Interviewer: The target is the arsenite efflux transporter metallochaperone ArsD from Clostridia: MKKLDVYEPAMCCSTGVCGPSVDPKLVQFAQDVRWLEAQGATVNRYNLAQSLQAFADSSLIRAALEKEGNKALPAFVMNDAILLKGRYPSRDELAQWFGIGM

The starting nanobody, numbered sequentially, is: EVQLVESGGGLVQAGGSLRLSCAASGFPVSSSIATWYRQAPGKEREWVAAISGRKFIAYADSVKGRFTISRDNSKNTVYLQMNSLKPEDTAVYYCNVIRLGGYTPNESYWGQGTQVTVSS

Co-folded model of the target and the binder:
Amino acid sequence: MKKLDVYEPAMCCSTGVCGPSVDPKLVQFAQDVRWLEAQGATVNRYNLAQSLQAFADSSLIRAALEKEGNKALPAFVMNDAILLKGRYPSRDELAQWFGIGM
Amino acid sequence: EVQLVESGGGLVQAGGSLRLSCAASGFPVSSSIATWYRQAPGKEREWVAAISGRKFIAYADSVKGRFTISRDNSKNTVYLQMNSLKPEDTAVYYCNVIRLGGYTPNESYWGQGTQVTVSS
């Protein structure tokens, strides 16, 4: 099964619900990740505040950060290639990356 | 030998300022990701700020607008300028540097920490 590595900006939580704040895009993405995982996909999420080593160990992400700074995040990596930067994908985009019929 | 030495901590009144320094030896900070973390007694270590390359600087929301991370490659030193300090900023501050380049995995180094105490 394909693996997606997700590199995210610093945040207090990945769910989109962080204290009184709700970020609908993060809520939707968390649901989409659960949907992918239910189908056997592996999704690794690395946020800058908690997983800095993962950023340091990715030459792709380091190069993107050097070129674009914070605008390169979030970044989505599959098969050693960045598929998307700067925004979260739709469920349709995720389905296409994983070859899942919708 | 790789070494990181933090300095610049101390006791300061709320609203005051401090500048922390992290002097590196044994490798260039220009080829690294530099990060400040802090840890208050009884709490988990908290990421504060990071700097890498020419374009990447990031801050935790709790310090954004008050703290500034920078580096001086000629002095091989990373700084954290802390303004408008609050009692909740009280912690031991640690410099972390991840050395980038021809080493796999990229090695992470920590300083010994410097105490910052903000009195109300």

Every structure and binding effect discussed here is computed, not measured.

The first round changes binder asparagine 96 to isoleucine and serine 108 to glutamate. The originals graze target Leu52 and Gln53, respectively. Should the variant keep, gain or lose binding?

Designer: It likely loses binding, so the starting design remains the current lead. No reliable pose emerges to explain why.

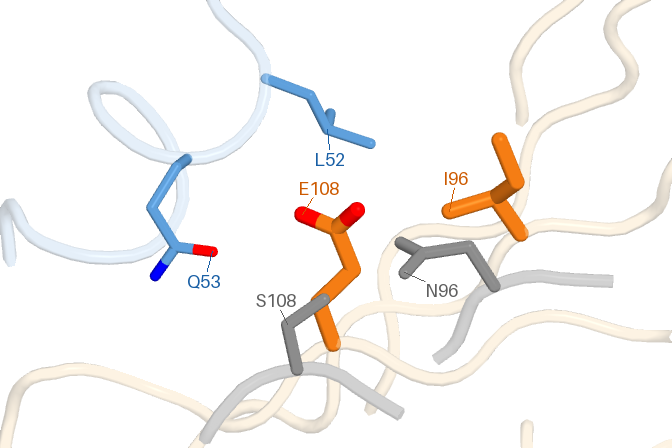
Binder serine 108 to glutamate and asparagine 96 to isoleucine, old side chains gray and new orange, with target Leu52 and Gln53 in blue. The close-ups each come from a single predicted structure, whose polar contacts are dashed; some don't hold up in repeat predictions, and the text doesn't count them.

Interviewer: Characterise glycine 53 to threonine with leucine 100 to phenylalanine. The glycine brushes target Glu66; the leucine rests against target Ala56 and Arg62.

Designer: Predicted binding is impaired. The placement is uncertain, though either larger side chain might crowd the interface.

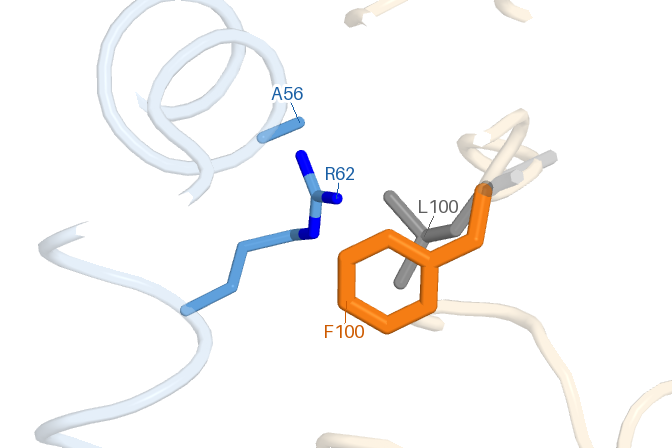
Binder leucine 100 to phenylalanine, overlaid on the earlier pose, with target Ala56 and Arg62.

Interviewer: Binder Ile33 contacts target Leu52 and Ala56, and binder Phe56 meets target Leu48, Leu65 and Asn70. Does changing isoleucine 33 to leucine, phenylalanine 56 to isoleucine and leucine 100 to isoleucine impair binding?

Designer: Yes, in the prediction, and no convincing complex forms. All three stay hydrophobic, which suggests that shape matters too.

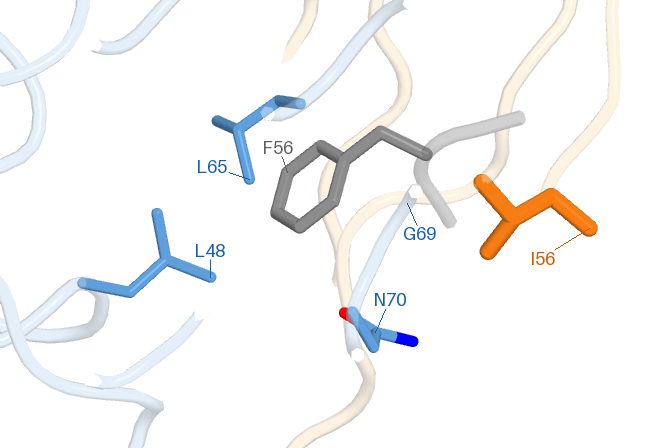
Binder phenylalanine 56 to isoleucine, overlaid on the earlier pose, with target Leu48, Leu65 and Asn70.

Interviewer: Binder Asn106 hydrogen-bonds to target Gln53, Ala56 and Asp57. With phenylalanine 56 to tryptophan and asparagine 106 to serine, is binding tighter?

Designer: Far tighter, as modelled, and this becomes the current lead. The tryptophan lies against target Leu48 and Leu65 and hydrogen-bonds to Asn70, while the serine retains bonds to target Gln53 and Asp57. An indole plausibly suits a hydrophobic patch with a polar edge, but either mutation could be responsible.

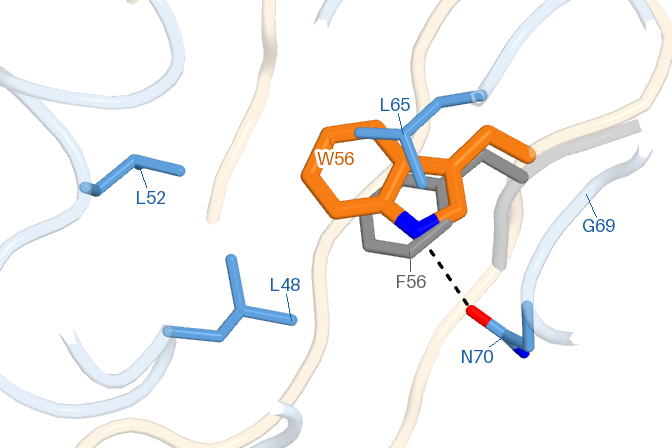
Binder phenylalanine 56 to tryptophan, with target Leu48, Leu65 and Asn70.

Interviewer: Next come isoleucine 33 to methionine, alanine 34 to serine and tryptophan 56 to phenylalanine. Only the alanine lacks steady target contact. Is binding kept, gained or lost?

Designer: A large loss is expected. The methionine touches target Leu52 and Phe55, leaving Ala56, and the phenylalanine packs without the bond to target Asn70. Those losses may matter, or the serine, which makes no lasting contact, may unsettle its loop.

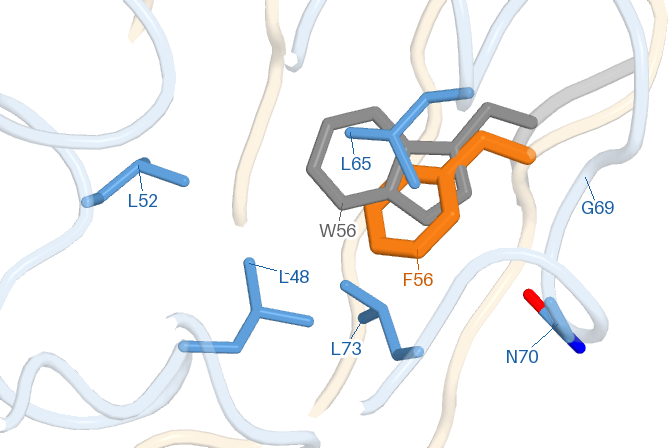
Binder tryptophan 56 to phenylalanine, with target Leu48, Leu65, Asn70 and Leu73.

Interviewer: Characterise serine 52 to valine, glycine 53 to threonine and serine 106 to tyrosine. The first two originals skim target Glu66; the third bonds to target Gln53 and Asp57.

Designer: Computed binding is severely impaired, with no dependable pose. Branching in CDR2 or a bulky ring in CDR3 might fit poorly.

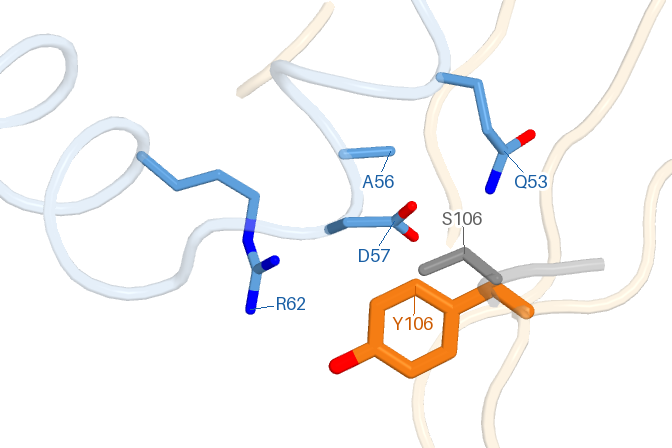
Binder serine 106 to tyrosine, with target Gln53, Ala56 and Asp57.

Interviewer: Binder Pro105 lightly touches target Gln53 and Asp57, while binder Trp56 covers target Leu48 and Leu65. Do tryptophan 56 to methionine and proline 105 to arginine impair binding?

Designer: Yes, predicted binding falls sharply. Without a trustworthy structure, losing the aromatic ring or proline's stiffness is only a possible cause.

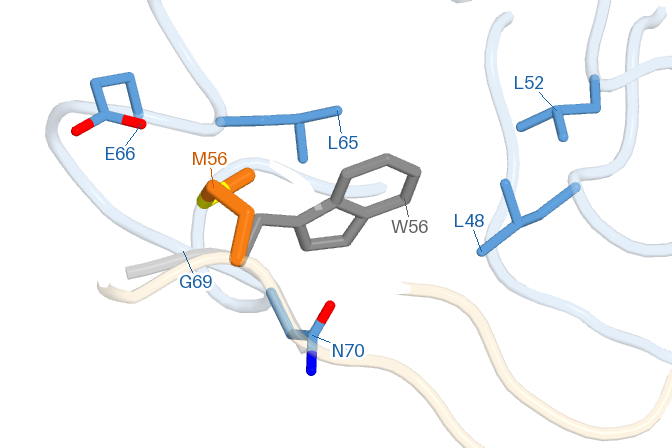
Binder tryptophan 56 to methionine, overlaid on the earlier pose, with target Leu48, Leu65 and Asn70.

Interviewer: Take tryptophan 56 to histidine, proline 105 to lysine and, beside target Ala56 and Arg62, leucine 100 to tyrosine. Does that bind more tightly?

Designer: No, less tightly in the model, and in a different pose. The histidine contacts target Gln50 and bonds to its backbone, the tyrosine meets target Ala10 and Ala49, and the lysine has no steady partner. The earlier arrangement apparently suits this combination poorly.

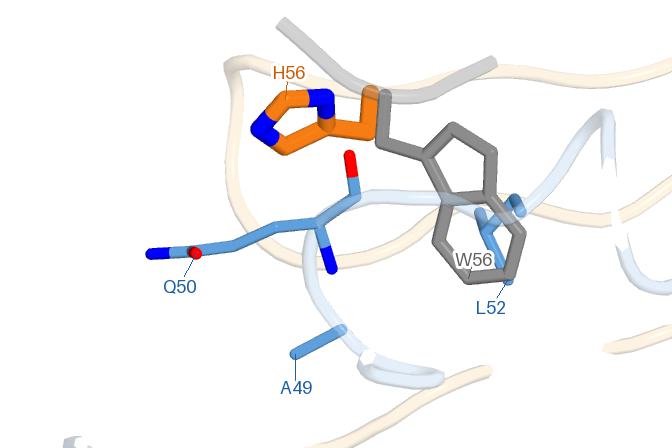
Binder tryptophan 56 to histidine, the old binder overlaid on the new pose, with target Ala49, Gln50 and Leu52.

Interviewer: What is expected of isoleucine 33 to methionine, serine 52 to leucine and tryptophan 56 to phenylalanine? The serine only grazes target Glu66, while the other two sit against target leucines.

Designer: A likely gain in binding, making this the current lead. The new leucine reaches target Arg62, Leu65 and Glu66. The phenylalanine nestles among target Leu48, Leu65, Gly69, Asn70 and Leu73. The methionine holds target Leu52 and Ala56, and binder Tyr37 joins it on that leucine, although binder Arg54 and Lys55 lose contacts with target Glu66.

The same methionine and phenylalanine fare badly alongside binder Ser34, so the leucine probably helps, by covering target Leu65 and the carbon stems of its charged neighbours. Keeping binder Ala34 may also matter.

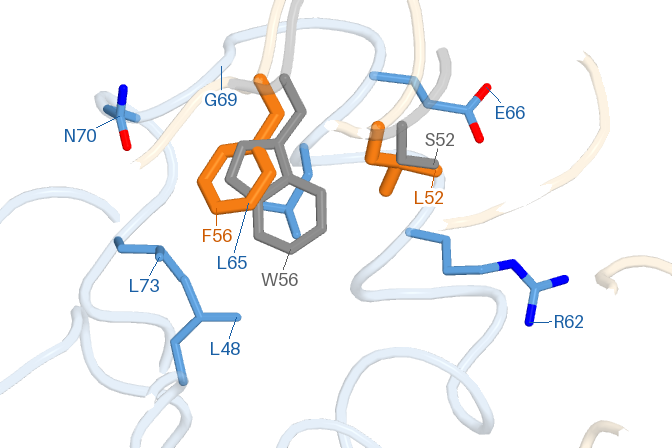
Binder tryptophan 56 to phenylalanine and serine 52 to leucine, with target Leu48, Arg62, Leu65, Glu66 and Leu73.

Interviewer: Characterise lysine 55 to aspartate with proline 105 to methionine. The lysine hydrogen-bonds to the backbone of target Lys67.

Designer: Modelled binding is impaired. The methionine gains contact with target Asp57, but the aspartate loses that backbone bond, and binder Tyr37 leaves target Leu52. A backbone carbonyl needs a donor, which may explain a preference for lysine.

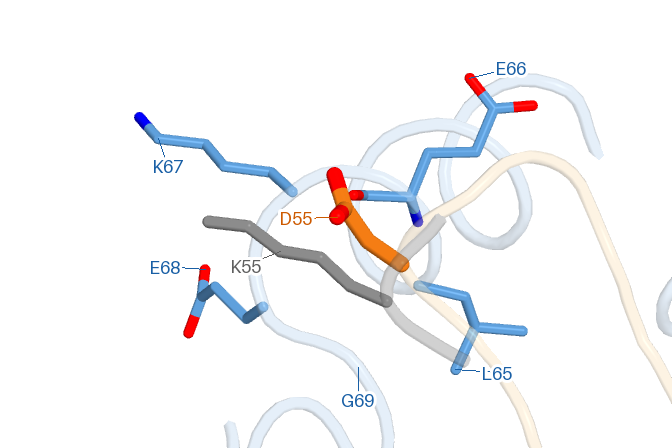
Binder lysine 55 to aspartate, with target Glu66, Lys67 and Glu68.

Interviewer: Binder Ile57 bonds through its backbone to target Asn70, which binder Phe56 also touches. Do phenylalanine 56 to tyrosine, isoleucine 57 to threonine and leucine 100 to tryptophan impair binding?

Designer: Yes, greatly, by prediction. Yet all three keep their contacts, and the tryptophan adds target Leu65. Binder Leu52 loses target Arg62, hinting at crowding, but the contacts hardly explain such a drop.

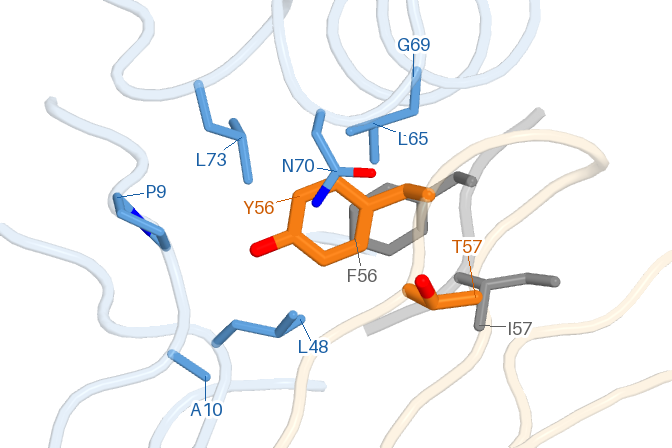
Binder phenylalanine 56 to tyrosine and isoleucine 57 to threonine, with target Leu48, Leu65, Asn70 and Leu73.

Interviewer: Along target Gln53, Ala56 and Asp57, this round changes binder leucine 100 to phenylalanine, serine 106 to aspartate and serine 108 to leucine. Is binding tighter?

Designer: No, it is computed to be much weaker. The aspartate forms a salt bridge with target Arg62, but gives up serine's hydrogen bonds and sits near target Asp57, which probably repels it. The phenylalanine holds only target Arg62, the leucine just brushes target Gln53, and hydrophobic packing thins elsewhere.

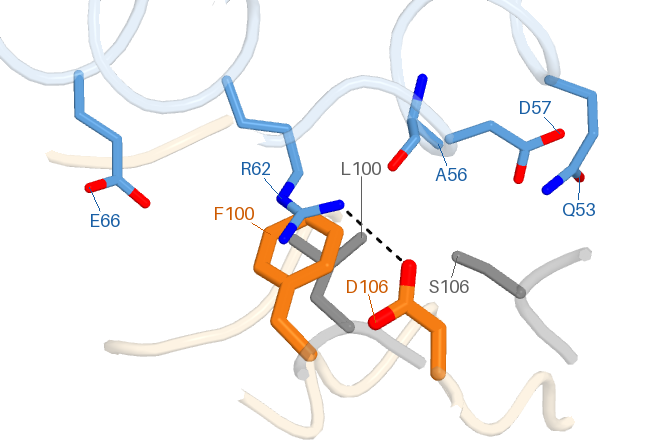
Binder serine 106 to aspartate and leucine 100 to phenylalanine, with target Gln53, Asp57 and Arg62.

Interviewer: Binder Gly101 skims target Arg62. Would isoleucine 57 to valine, glycine 101 to tyrosine and proline 105 to leucine keep, gain or lose binding?

Designer: Likely lose it. The valine preserves the bond to target Asn70, and the others find no stable contact. Binder Ser106 trades its backbone bonds to target Gln53 and Asp57 for a side-chain bond to that glutamine, suggesting a reshaped CDR3.

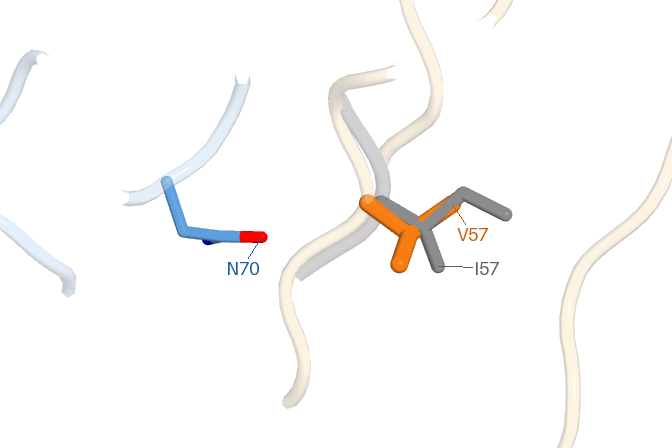
Binder isoleucine 57 to valine, with target Asn70.

Interviewer: Characterise leucine 52 to arginine, phenylalanine 56 to tyrosine and isoleucine 98 to glycine. The first two originals share target Leu65; the isoleucine contacts target Leu52 and Ala56.

Designer: Predicted binding is heavily impaired, and the pose is unresolved. The new arginine might repel target Arg62, and glycine could leave a cavity.

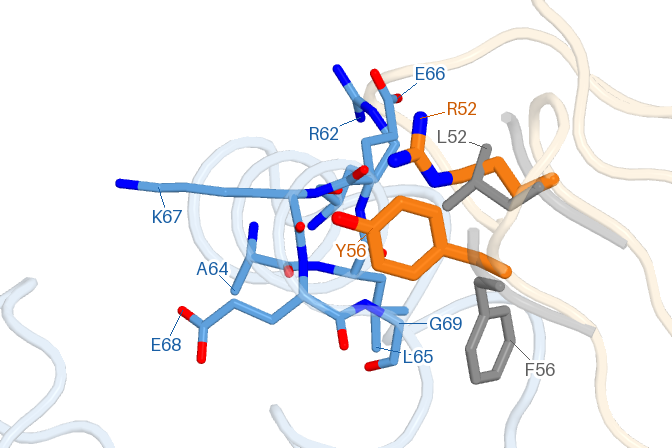
Binder phenylalanine 56 to tyrosine and leucine 52 to arginine, overlaid on the earlier pose, with target Arg62, Leu65 and Glu66.

Interviewer: Do serine 31 to lysine, glycine 102 to aspartate and serine 106 to glutamine impair binding? Only the last original has steady partners, target Gln53 and Asp57.

Designer: No, modelled binding improves, and this becomes the current lead. The glutamine keeps the backbone bonds and lies against target Ala56 and Asp57, while binder Leu100 releases that alanine. A longer neutral side chain may cover this helix better. The other mutations make no steady contact but could contribute indirectly.

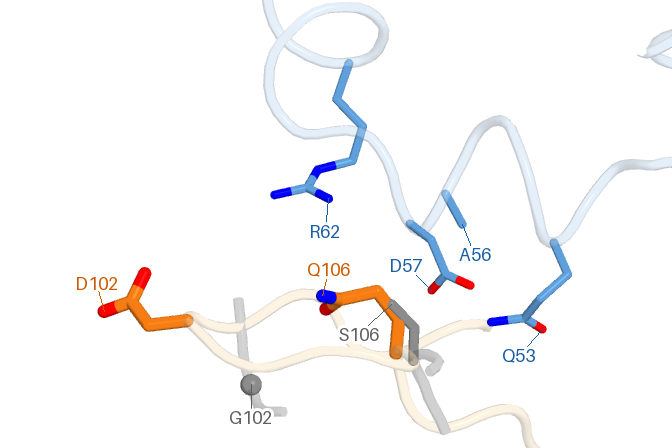
Binder serine 106 to glutamine and glycine 102 to aspartate, with target Gln53, Ala56 and Asp57.

Interviewer: Binder Leu52 covers target Leu65, while binder Ile98 and, faintly, Asn96 touch target Leu52. Do leucine 52 to isoleucine, asparagine 96 to serine and isoleucine 98 to methionine tighten binding?

Designer: No, far weaker binding is expected. No credible pose appears, but the hydrophobic positions may be sensitive to branching.

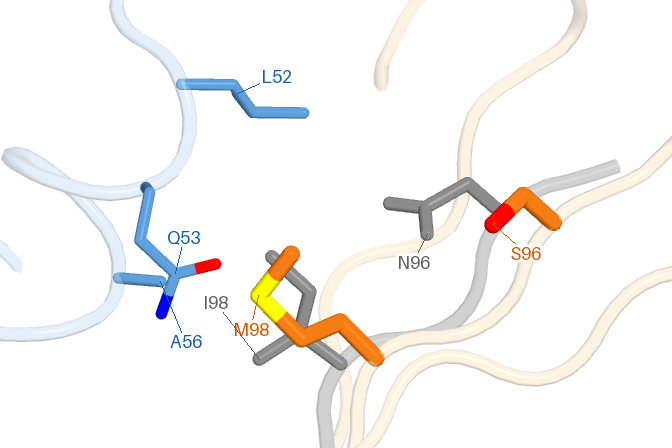
Binder isoleucine 98 to methionine and asparagine 96 to serine, with target Leu52, Gln53 and Ala56.

Interviewer: Binder Ala58 grazes target Leu48 and Asn70, beside binder Phe56. With phenylalanine 56 to proline, alanine 58 to proline and glutamine 106 to lysine, is binding kept, gained or lost?

Designer: A large loss is likely, with no settled placement. The prolines may distort CDR2, and the aromatic packing is removed.

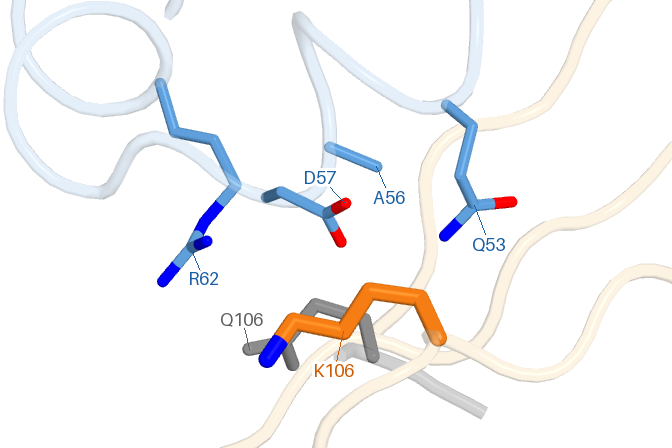
Binder glutamine 106 to lysine, with target Gln53, Asp57 and Arg62.

Interviewer: Which design is best overall?

Designer: The current lead, predicted to bind far better than the start, carries Lys31, Met33, Leu52, Asp102 and Gln106: EVQLVESGGGLVQAGGSLRLSCAASGFPVSKSMATWYRQAPGKEREWVAAILGRKFIAYADSVKGRFTISRDNSKNTVYLQMNSLKPEDTAVYYCNVIRLGDYTPQESYWGQGTQVTVSS

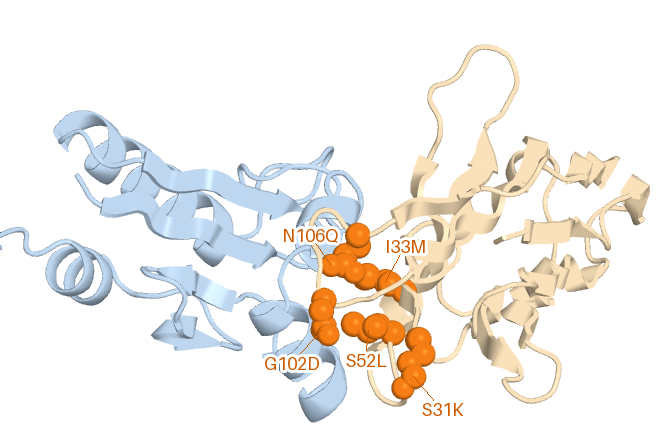
The whole final complex, target pale blue and binder pale orange, with side chains that differ from the start as orange spheres.

Interviewer: What does this target want from a binder?

Designer: The predictions favor well-fitted hydrophobic cover. Binder Met33, Thr35, Tyr37 and Ile98 surround target Leu52, binder Trp47 covers target Ala10, Leu48 and Ala49, and binder leucines 52 and 100 meet target Arg62. Binder position 56 suits phenylalanine or tryptophan against target Leu48 and Leu65.

They also favor a hydrogen-bond donor at binder position 55, intact backbone bonds from positions 57 and 106, and a neutral polar side chain at 106. Designs fare worse with charge at binder positions 52 or 106, aromatic rings at 100, prolines in CDR2 or Pro105 replaced, though each of these comes bundled with other mutations.